# Side-chain swaps in a nanobody against a DUF1922 domain-containing protein

The target was a DUF1922 domain-containing protein from Nanoarchaeota: MTYAIIKCPHCKKLFIKEIRSKKTLERSITCKICGKNFKIISKKYGNTIIKTFEDIRVAQVYLRKLTEEYYRK

The starting nanobody, numbered sequentially along its chain, was: QVQLQESGGGLVQAGGSLRLSCAASGRTYSIYEMGWFRQAPGTEREFVAAIRWSDDDTYYADSVKGRFTISIDKAKNTVYLQMNSLKPEDTAVYYCAAGYVPYPRGEYDYWGQGTQVTVSS

This is the structural model for those sequences.
């Protein structure tokens, strides 16, 4: 079980997506924040995965850290 | 589909240096991480170093920390392994690998053919 931090190519915000198989990477997903669809990996947007984790709690801590660093400006 | 081509291997004296290159071609936009592995005769392939494409974070095997440096030129889709203070035990075929899915411990999707590094006394 893999949890990916994904950067939406439309709104540029980060969210966690569970990746159950490699086939998930070939499909479109919906951004949890702006609602727009995009492929996780495509020529247009590249690989939108920032980092992955096997533990959802670790992923959530990391996402919070990245979000806080972004907004400290 | 990603193709990987290693270069820069050869014969070097102990204490010397070599720089390996691995050029990626094909669907390079899909790459999440690239790394180096090595295999000496009669041994299992072992992890050497890896670099994550998104943030350039690096990982090293304990046996090479402080001596080897992995780096990336994203514009050329090329990863490098700078090997300093080489020892005879570093003698191996070095393989470049790449993955588009994050894996624990080197379950990469694409592999190069390997380049021989030989370190003499």

All structures and binding changes described here were computed, and none was checked by experiment.

## Y100L/P102N

The first design replaced Tyr100 and Pro102 in the binder's CDR3. Neither had assignable contacts, because the starting nanobody could not be placed reliably on the target.

Y100L/P102N was expected to improve binding, and it became the parent sequence, the basis for further swaps until a design surpassed it. Leu100 lay against target Leu25 and Ile41, and its backbone hydrogen-bonded to target Asn47. Asn102 rested on target Thr52 and made a backbone hydrogen bond to it. Leucine may suit this aliphatic patch, and removing proline frees the backbone, but the two effects could not be separated.

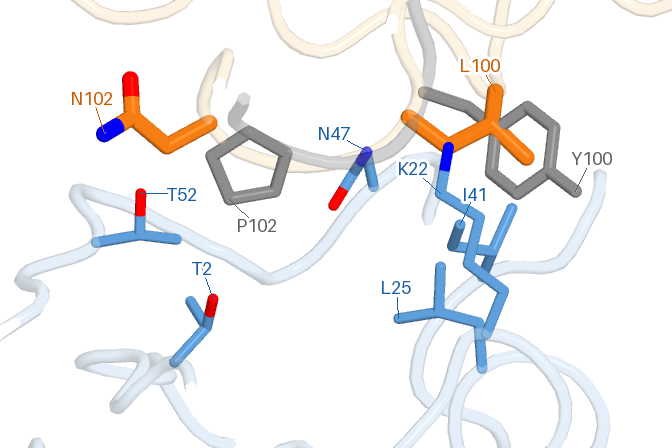
Y100L/P102N near target Leu25, Ile41, Asn47 and Thr52, with old side chains gray, new ones orange and target residues blue. In every panel, a dashed line is a polar contact in that particular model; the description keeps to bonds found in a majority of the models.

## Y32W

Tyr32 in CDR1 packed against target Ile49 and Lys51 and hydrogen-bonded to the backbone of Thr52. The Y32W variant was predicted to associate far less readily than the parent sequence. No reliable pose remained. Tryptophan is also aromatic, but it is wider and lacks the hydroxyl that probably anchored this position.

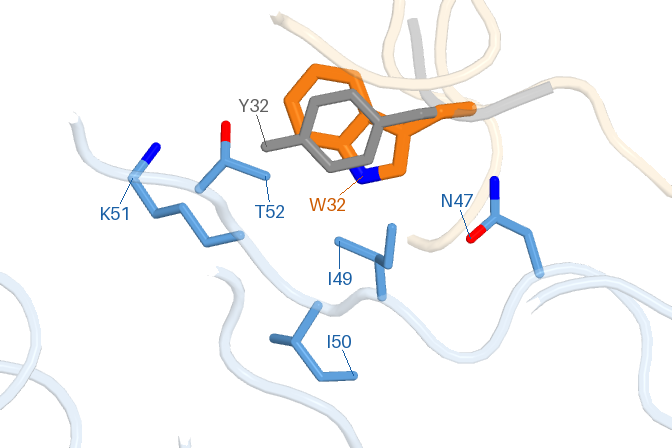
Y32W beside target Ile49, Lys51 and Thr52.

## Y29T/N102A

Tyr29 in CDR1 covered the target loop residues Ile41, Ser42, Lys43 and Gly46 and shared a main-chain hydrogen bond with Asn47. Binder Asn102 contacted target Thr52. When Y29T/N102A was introduced, computed affinity fell sharply. The complex could no longer be modelled with confidence. Threonine is probably too small to span that loop, although Ala102 may have contributed.

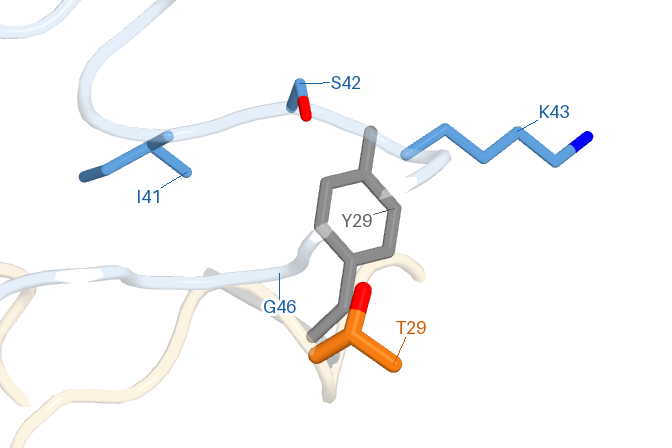
Y29T beside target Ile41, Ser42, Lys43 and Gly46.

## Y103F

Tyr103 in CDR3 had no persistent contact with the target. Y103F was expected to strengthen binding and joined the parent sequence. Phe103 settled against target Thr2, Arg20, Ser21 and Lys22, while binder Val101 gained contact with target Ile49. With no hydroxyl to strip of water, the ring could plausibly lie against the nonpolar parts of these polar residues.

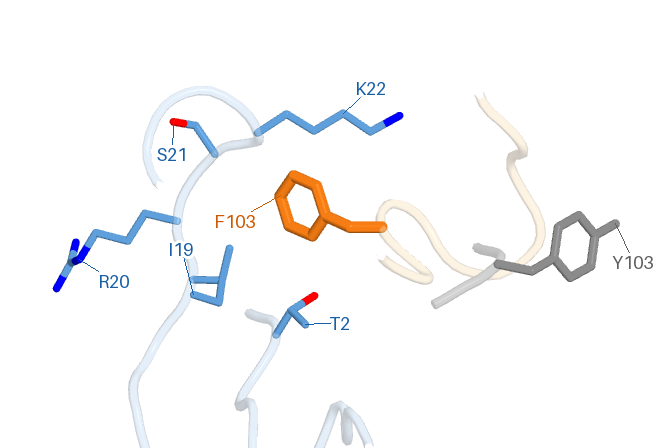
Y103F near target Thr2, Arg20, Ser21 and Lys22, with the old binder laid onto the new pose.

## Y32E

Binder Tyr32 now touched target Ile49, Lys51 and Thr52, still bonding to the Thr52 backbone. The Y32E variant was predicted to associate much less readily, and it had no dependable pose. A carboxylate might seem a natural partner for target Lys51, but it apparently could not replace the packing and hydrogen bonding of the phenol ring.

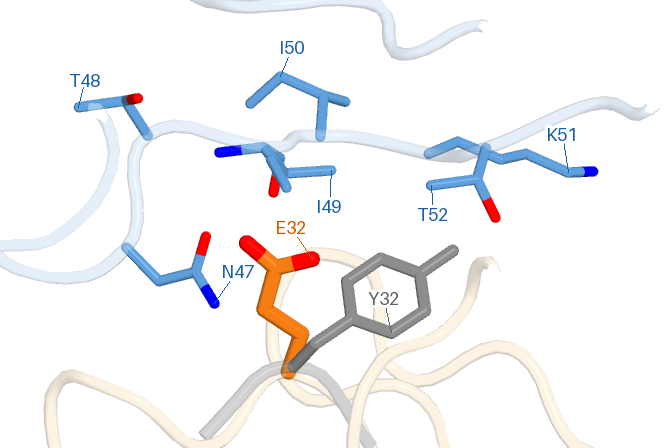
Y32E overlaid on the parent pose, near target Ile49, Lys51 and Thr52.

## Y32D/F103Y

This design changed Tyr32 again and restored the hydroxyl at position 103, whose ring lay on target Thr2 and Arg20 through Lys22. With both swaps in place, modelled affinity dropped steeply and the pose became uncertain. Tyr103 had allowed a defined pose earlier, so the short, charged Asp32 was the likelier cause of that uncertainty.

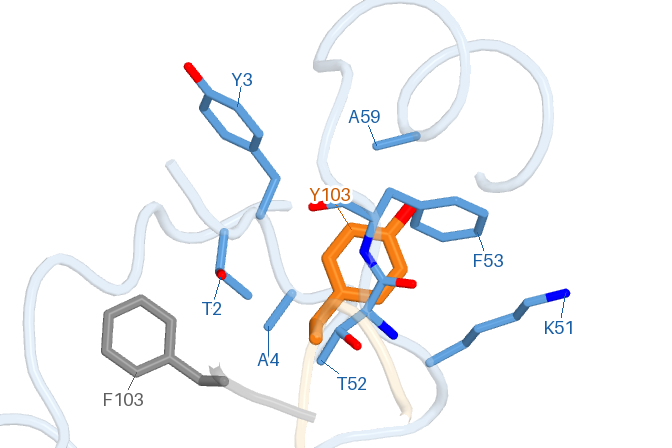
F103Y overlaid on the parent pose, with target Thr2, Tyr3, Lys51 and Thr52.

## Y29I/Y32V

Here both CDR1 tyrosines, one on the target's Ile41 loop and the other on Ile49, Lys51 and Thr52, became branched aliphatic residues. Y29I/Y32V was expected to weaken binding greatly. No credible complex emerged, suggesting that hydrophobicity alone could not replace the reach and hydroxyl of tyrosine at one or both sites.

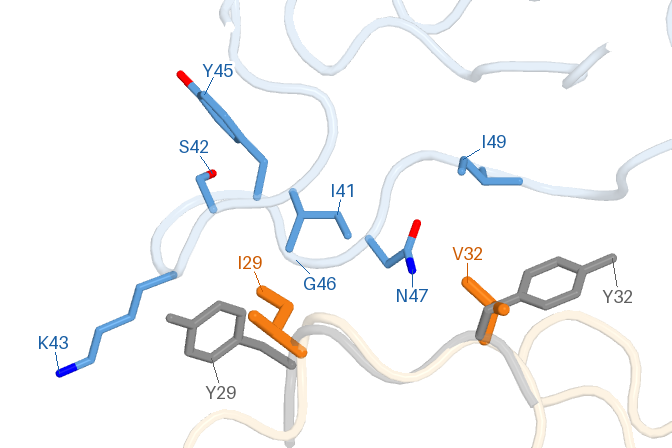
Y29I/Y32V overlaid on the parent pose, near target Ile41, Lys43, Gly46 and Ile49.

## V101L/F103S

In CDR3, Val101 nestled against target Leu25, Ile49 and Thr52, and Phe103 against Thr2 and Arg20 through Lys22. The V101L/F103S variant was predicted to associate far less readily and could not be placed reliably. Leucine may have crowded a snug site, serine gave up the ring's packing surface, and either could have been responsible.

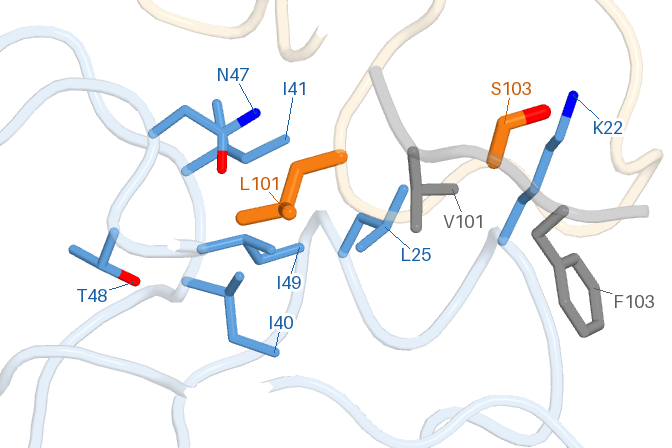
V101L/F103S overlaid on the parent pose, near target Lys22, Leu25 and Ile49.

## Y29F/F103Y

These swaps removed a hydroxyl from Tyr29, on the target's Ile41 loop, and added one to Phe103, beside target Arg20. Together they lowered computed affinity severely and left no trustworthy pose. The variant differed from the well-defined first design only by Y29F, which suggested that the Tyr29 hydroxyl mattered, although no hydrogen bond from it to the target was seen.

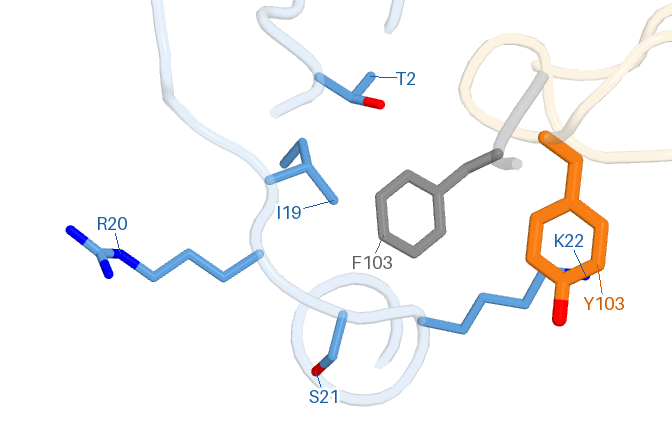
F103Y overlaid on the parent pose, near target Thr2, Arg20, Ser21 and Lys22.

## E107D

Glu107 in CDR3 made no lasting contact with the target. E107D was expected to leave binding about as it was, and it was not adopted. Asp107 did form a salt bridge with target Lys22. Exposed ion pairs often gain little over their interactions with water, which may explain the neutral result.

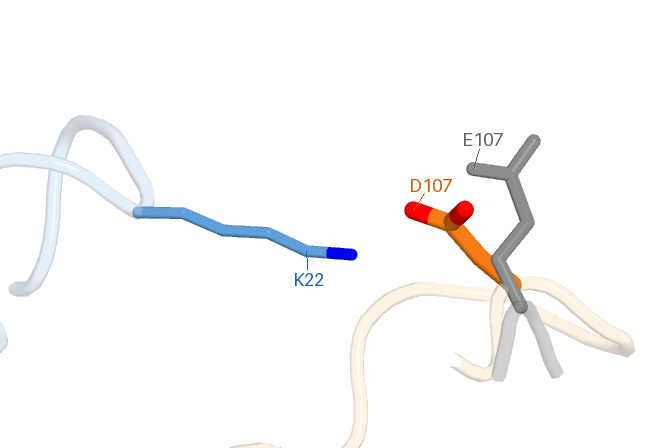
E107D beside target Lys22.

## I31D/N102Y

Ile31 in CDR1 only grazed target Asn47, and Asn102 in CDR3 now only brushed target Thr52. The I31D/N102Y variant was predicted to associate much less readily than the parent sequence, with no convincing pose. Such light contacts did not explain the loss, though a new charge or a bulky ring could have disturbed the neighboring binder residues.

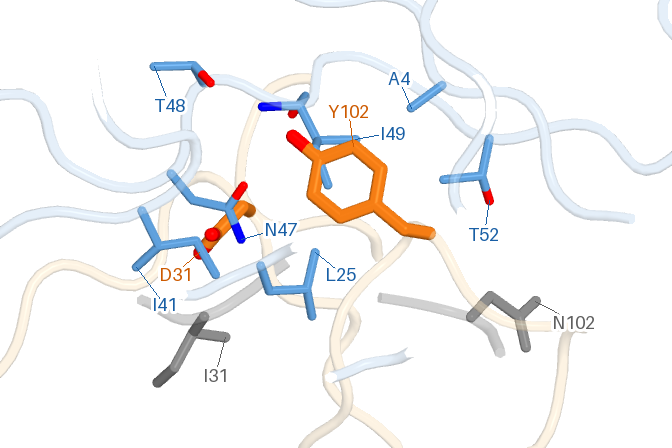
I31D/N102Y overlaid on the parent pose, near target Leu25, Asn47, Ile49 and Thr52.

## S54T/L100Y

Ser54 in CDR2 lay on target Ile50 and hydrogen-bonded to its backbone, while Leu100 contacted target Ile41 and Asn47. When S54T/L100Y was introduced, predicted affinity fell a long way.

Thr54 kept the hydrogen bond but lost the packing. Tyr100 retained the leucine's contacts and also reached target Lys22 and Leu25, yet binder Val101 lost target Ile49. The larger ring may have gained its contacts by displacing its neighbor.

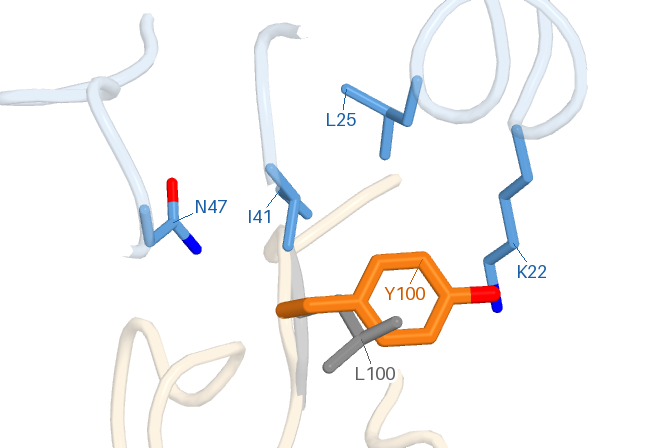
L100Y among target Lys22, Leu25, Ile41 and Asn47.

## L100F/D109E

Leu100, next to target Ile41, was changed along with Asp109 in CDR3, which packed against target Lys22 and formed a salt bridge with it. L100F/D109E was expected to weaken binding. Both new residues preserved the old contacts, but binder Val101 again left target Ile49. This was consistent with a ring at position 100 shifting CDR3, though the longer Glu109 could have shared the cost.

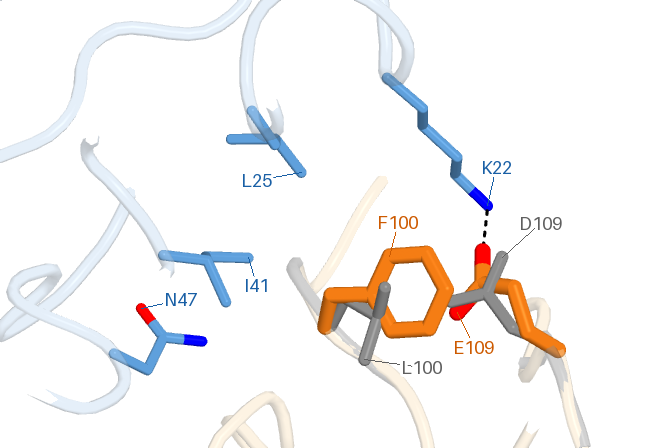
L100F/D109E near target Lys22, Leu25, Ile41 and Asn47.

## Y32H/D55E

Tyr32 held its place on target Ile49, Lys51 and Thr52, whereas Asp55 in CDR2 just reached target Tyr62. The Y32H/D55E variant was predicted to associate far less readily.

His32 packed on target Ile49 and Ile50 without bonding to Thr52, and Glu55 only skimmed Ile50 and Tyr62. Binder Ser54 lost its hold on target Ile50, as did Val101 on Ile49. Histidine was probably too short to reach the target backbone, although the effect of Glu55 was not isolated.

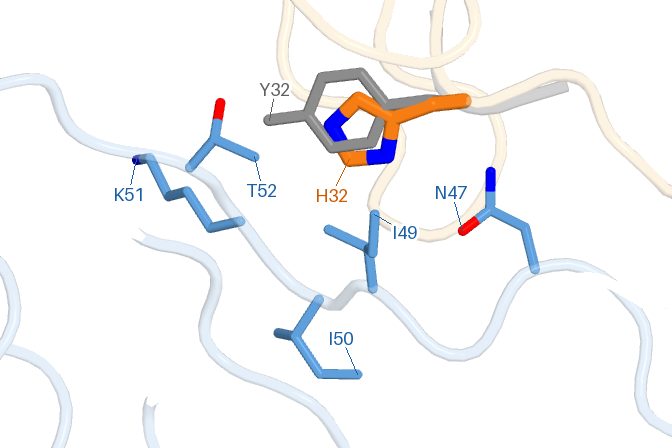
Y32H beside target Ile49, Ile50, Lys51 and Thr52.

## D109Q

Binder Asp109 paired its negative charge with target Lys22. When glutamine took its place, computed affinity fell sharply and no reliable pose survived. The similarly sized glutamate had preserved both pose and salt bridge, so the missing charge was the likely cause.

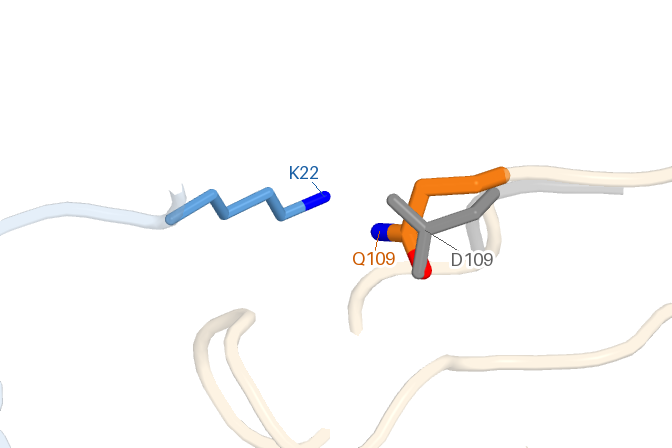
D109Q overlaid on the parent pose, beside target Lys22.

## S30L/L100Y

Ser30 in CDR1 and Leu100 in CDR3 each made a backbone hydrogen bond to target Asn47, and Leu100 also touched Ile41. S30L/L100Y was expected to weaken binding. Both bonds persisted, Leu30 gained target Ile41, and Tyr100 extended to target Lys22 and Leu25. Once more, however, a ring at position 100 coincided with the separation of binder Val101 from target Ile49, which may have outweighed the added packing.

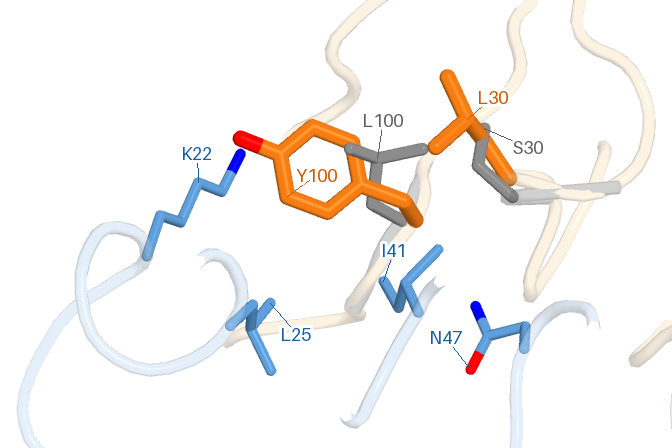
S30L/L100Y near target Lys22, Leu25, Ile41 and Asn47.

## S30P/R52K

Binder Ser30 bonded to target Asn47 through its backbone, and Arg52 in CDR2 lay against target Lys51 despite their like charges. The S30P/R52K variant was predicted to associate much less readily, and its placement was uncertain. Proline restricts the backbone and has no amide hydrogen, so it may have broken the link to Asn47. Lys52 kept the positive charge, and its own effect was unknown.

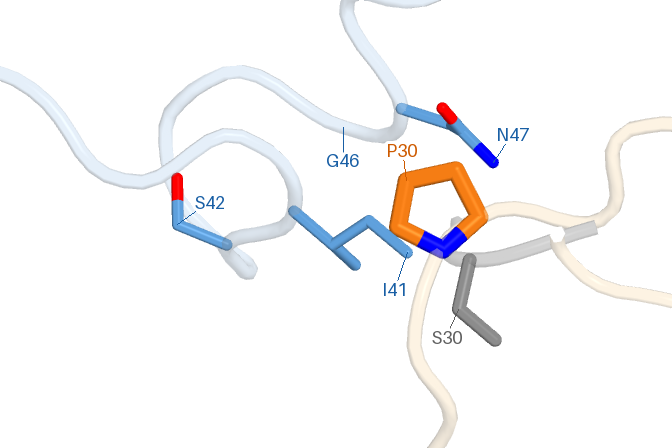
S30P overlaid on the parent pose, near target Ile41, Ser42, Gly46 and Asn47.

## W53R

Trp53 in CDR2 had no consistent contact with the target. When arginine was put there, predicted affinity rose, and W53R entered the parent sequence. Arg53 made no stable contact either, so the interface did not explain the gain. An indirect effect on the shape of CDR2 was one possibility.

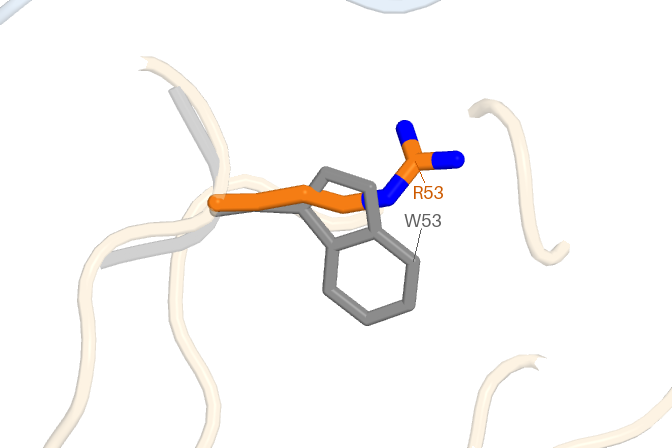
W53R, with no target residue close enough to be drawn.

## G99A/E107D

In CDR3, Gly99 had no regular contact with the target, and Glu107 now lightly touched target Lys22. G99A/E107D was expected to improve binding, and both swaps were kept.

Asp107 formed a salt bridge and a backbone hydrogen bond with target Lys22, and binder Phe103 gained target Met1. Ala99 stayed off the target but may have stiffened the loop. E107D alone had been neutral before W53R was added, so the benefit could not be assigned to either swap.

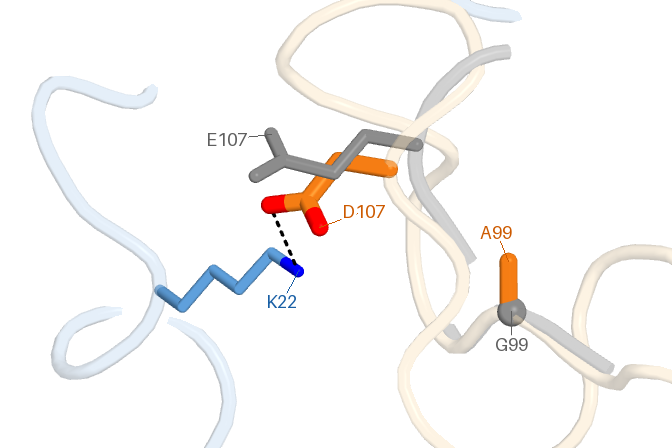
G99A/E107D with target Lys22.

## The resulting nanobody

The best design carried W53R/G99A/Y100L/P102N/Y103F/E107D. It had a confidently modelled interface and was predicted to bind far better than the starting nanobody.

Its sequence was: QVQLQESGGGLVQAGGSLRLSCAASGRTYSIYEMGWFRQAPGTEREFVAAIRRSDDDTYYADSVKGRFTISIDKAKNTVYLQMNSLKPEDTAVYYCAAALVNFPRGDYDYWGQGTQVTVSS

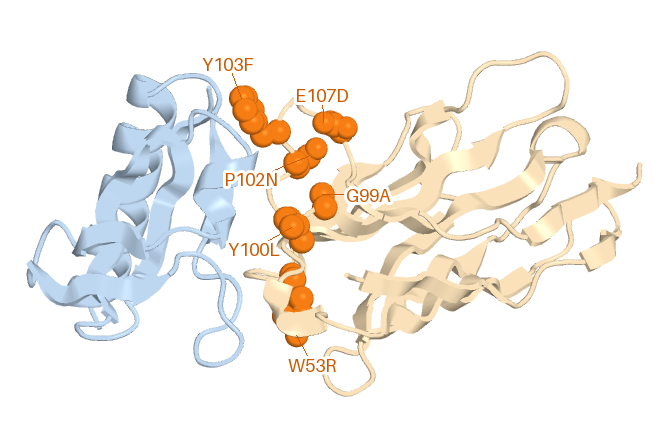
The whole final complex, with the target pale blue, the binder pale orange and side chains that differ from the start as orange spheres.

## What the target wants from a binder

In CDR1, the predictions favored tyrosine at position 29, across the target's Ile41 loop, and at position 32, packing on target Ile49 and Lys51 and bonding to the Thr52 backbone. Every design that replaced either fared much worse. The backbones of binder residues 30 and 100 bonded to target Asn47, and the small hydroxyl side chain of Ser54 engaged target Ile50.

In CDR3, they favored aliphatic Leu100 and Val101, the latter lying on target Lys22, Leu25 and Ile49, and a hydroxyl-free Phe103, which finished against target Met1 and Thr2. Target Lys22 called for negative charge, chiefly at binder position 109 and additionally at 107. Binder Arg27 also paired with target Glu26, but was never varied.

The predictions argued against a neutral residue at binder position 109 and, less directly because those swaps came in pairs, against rings at 100 and proline at 30. Extra contacts were a poor guide to predicted binding when they came with the loss of a neighbor's packing.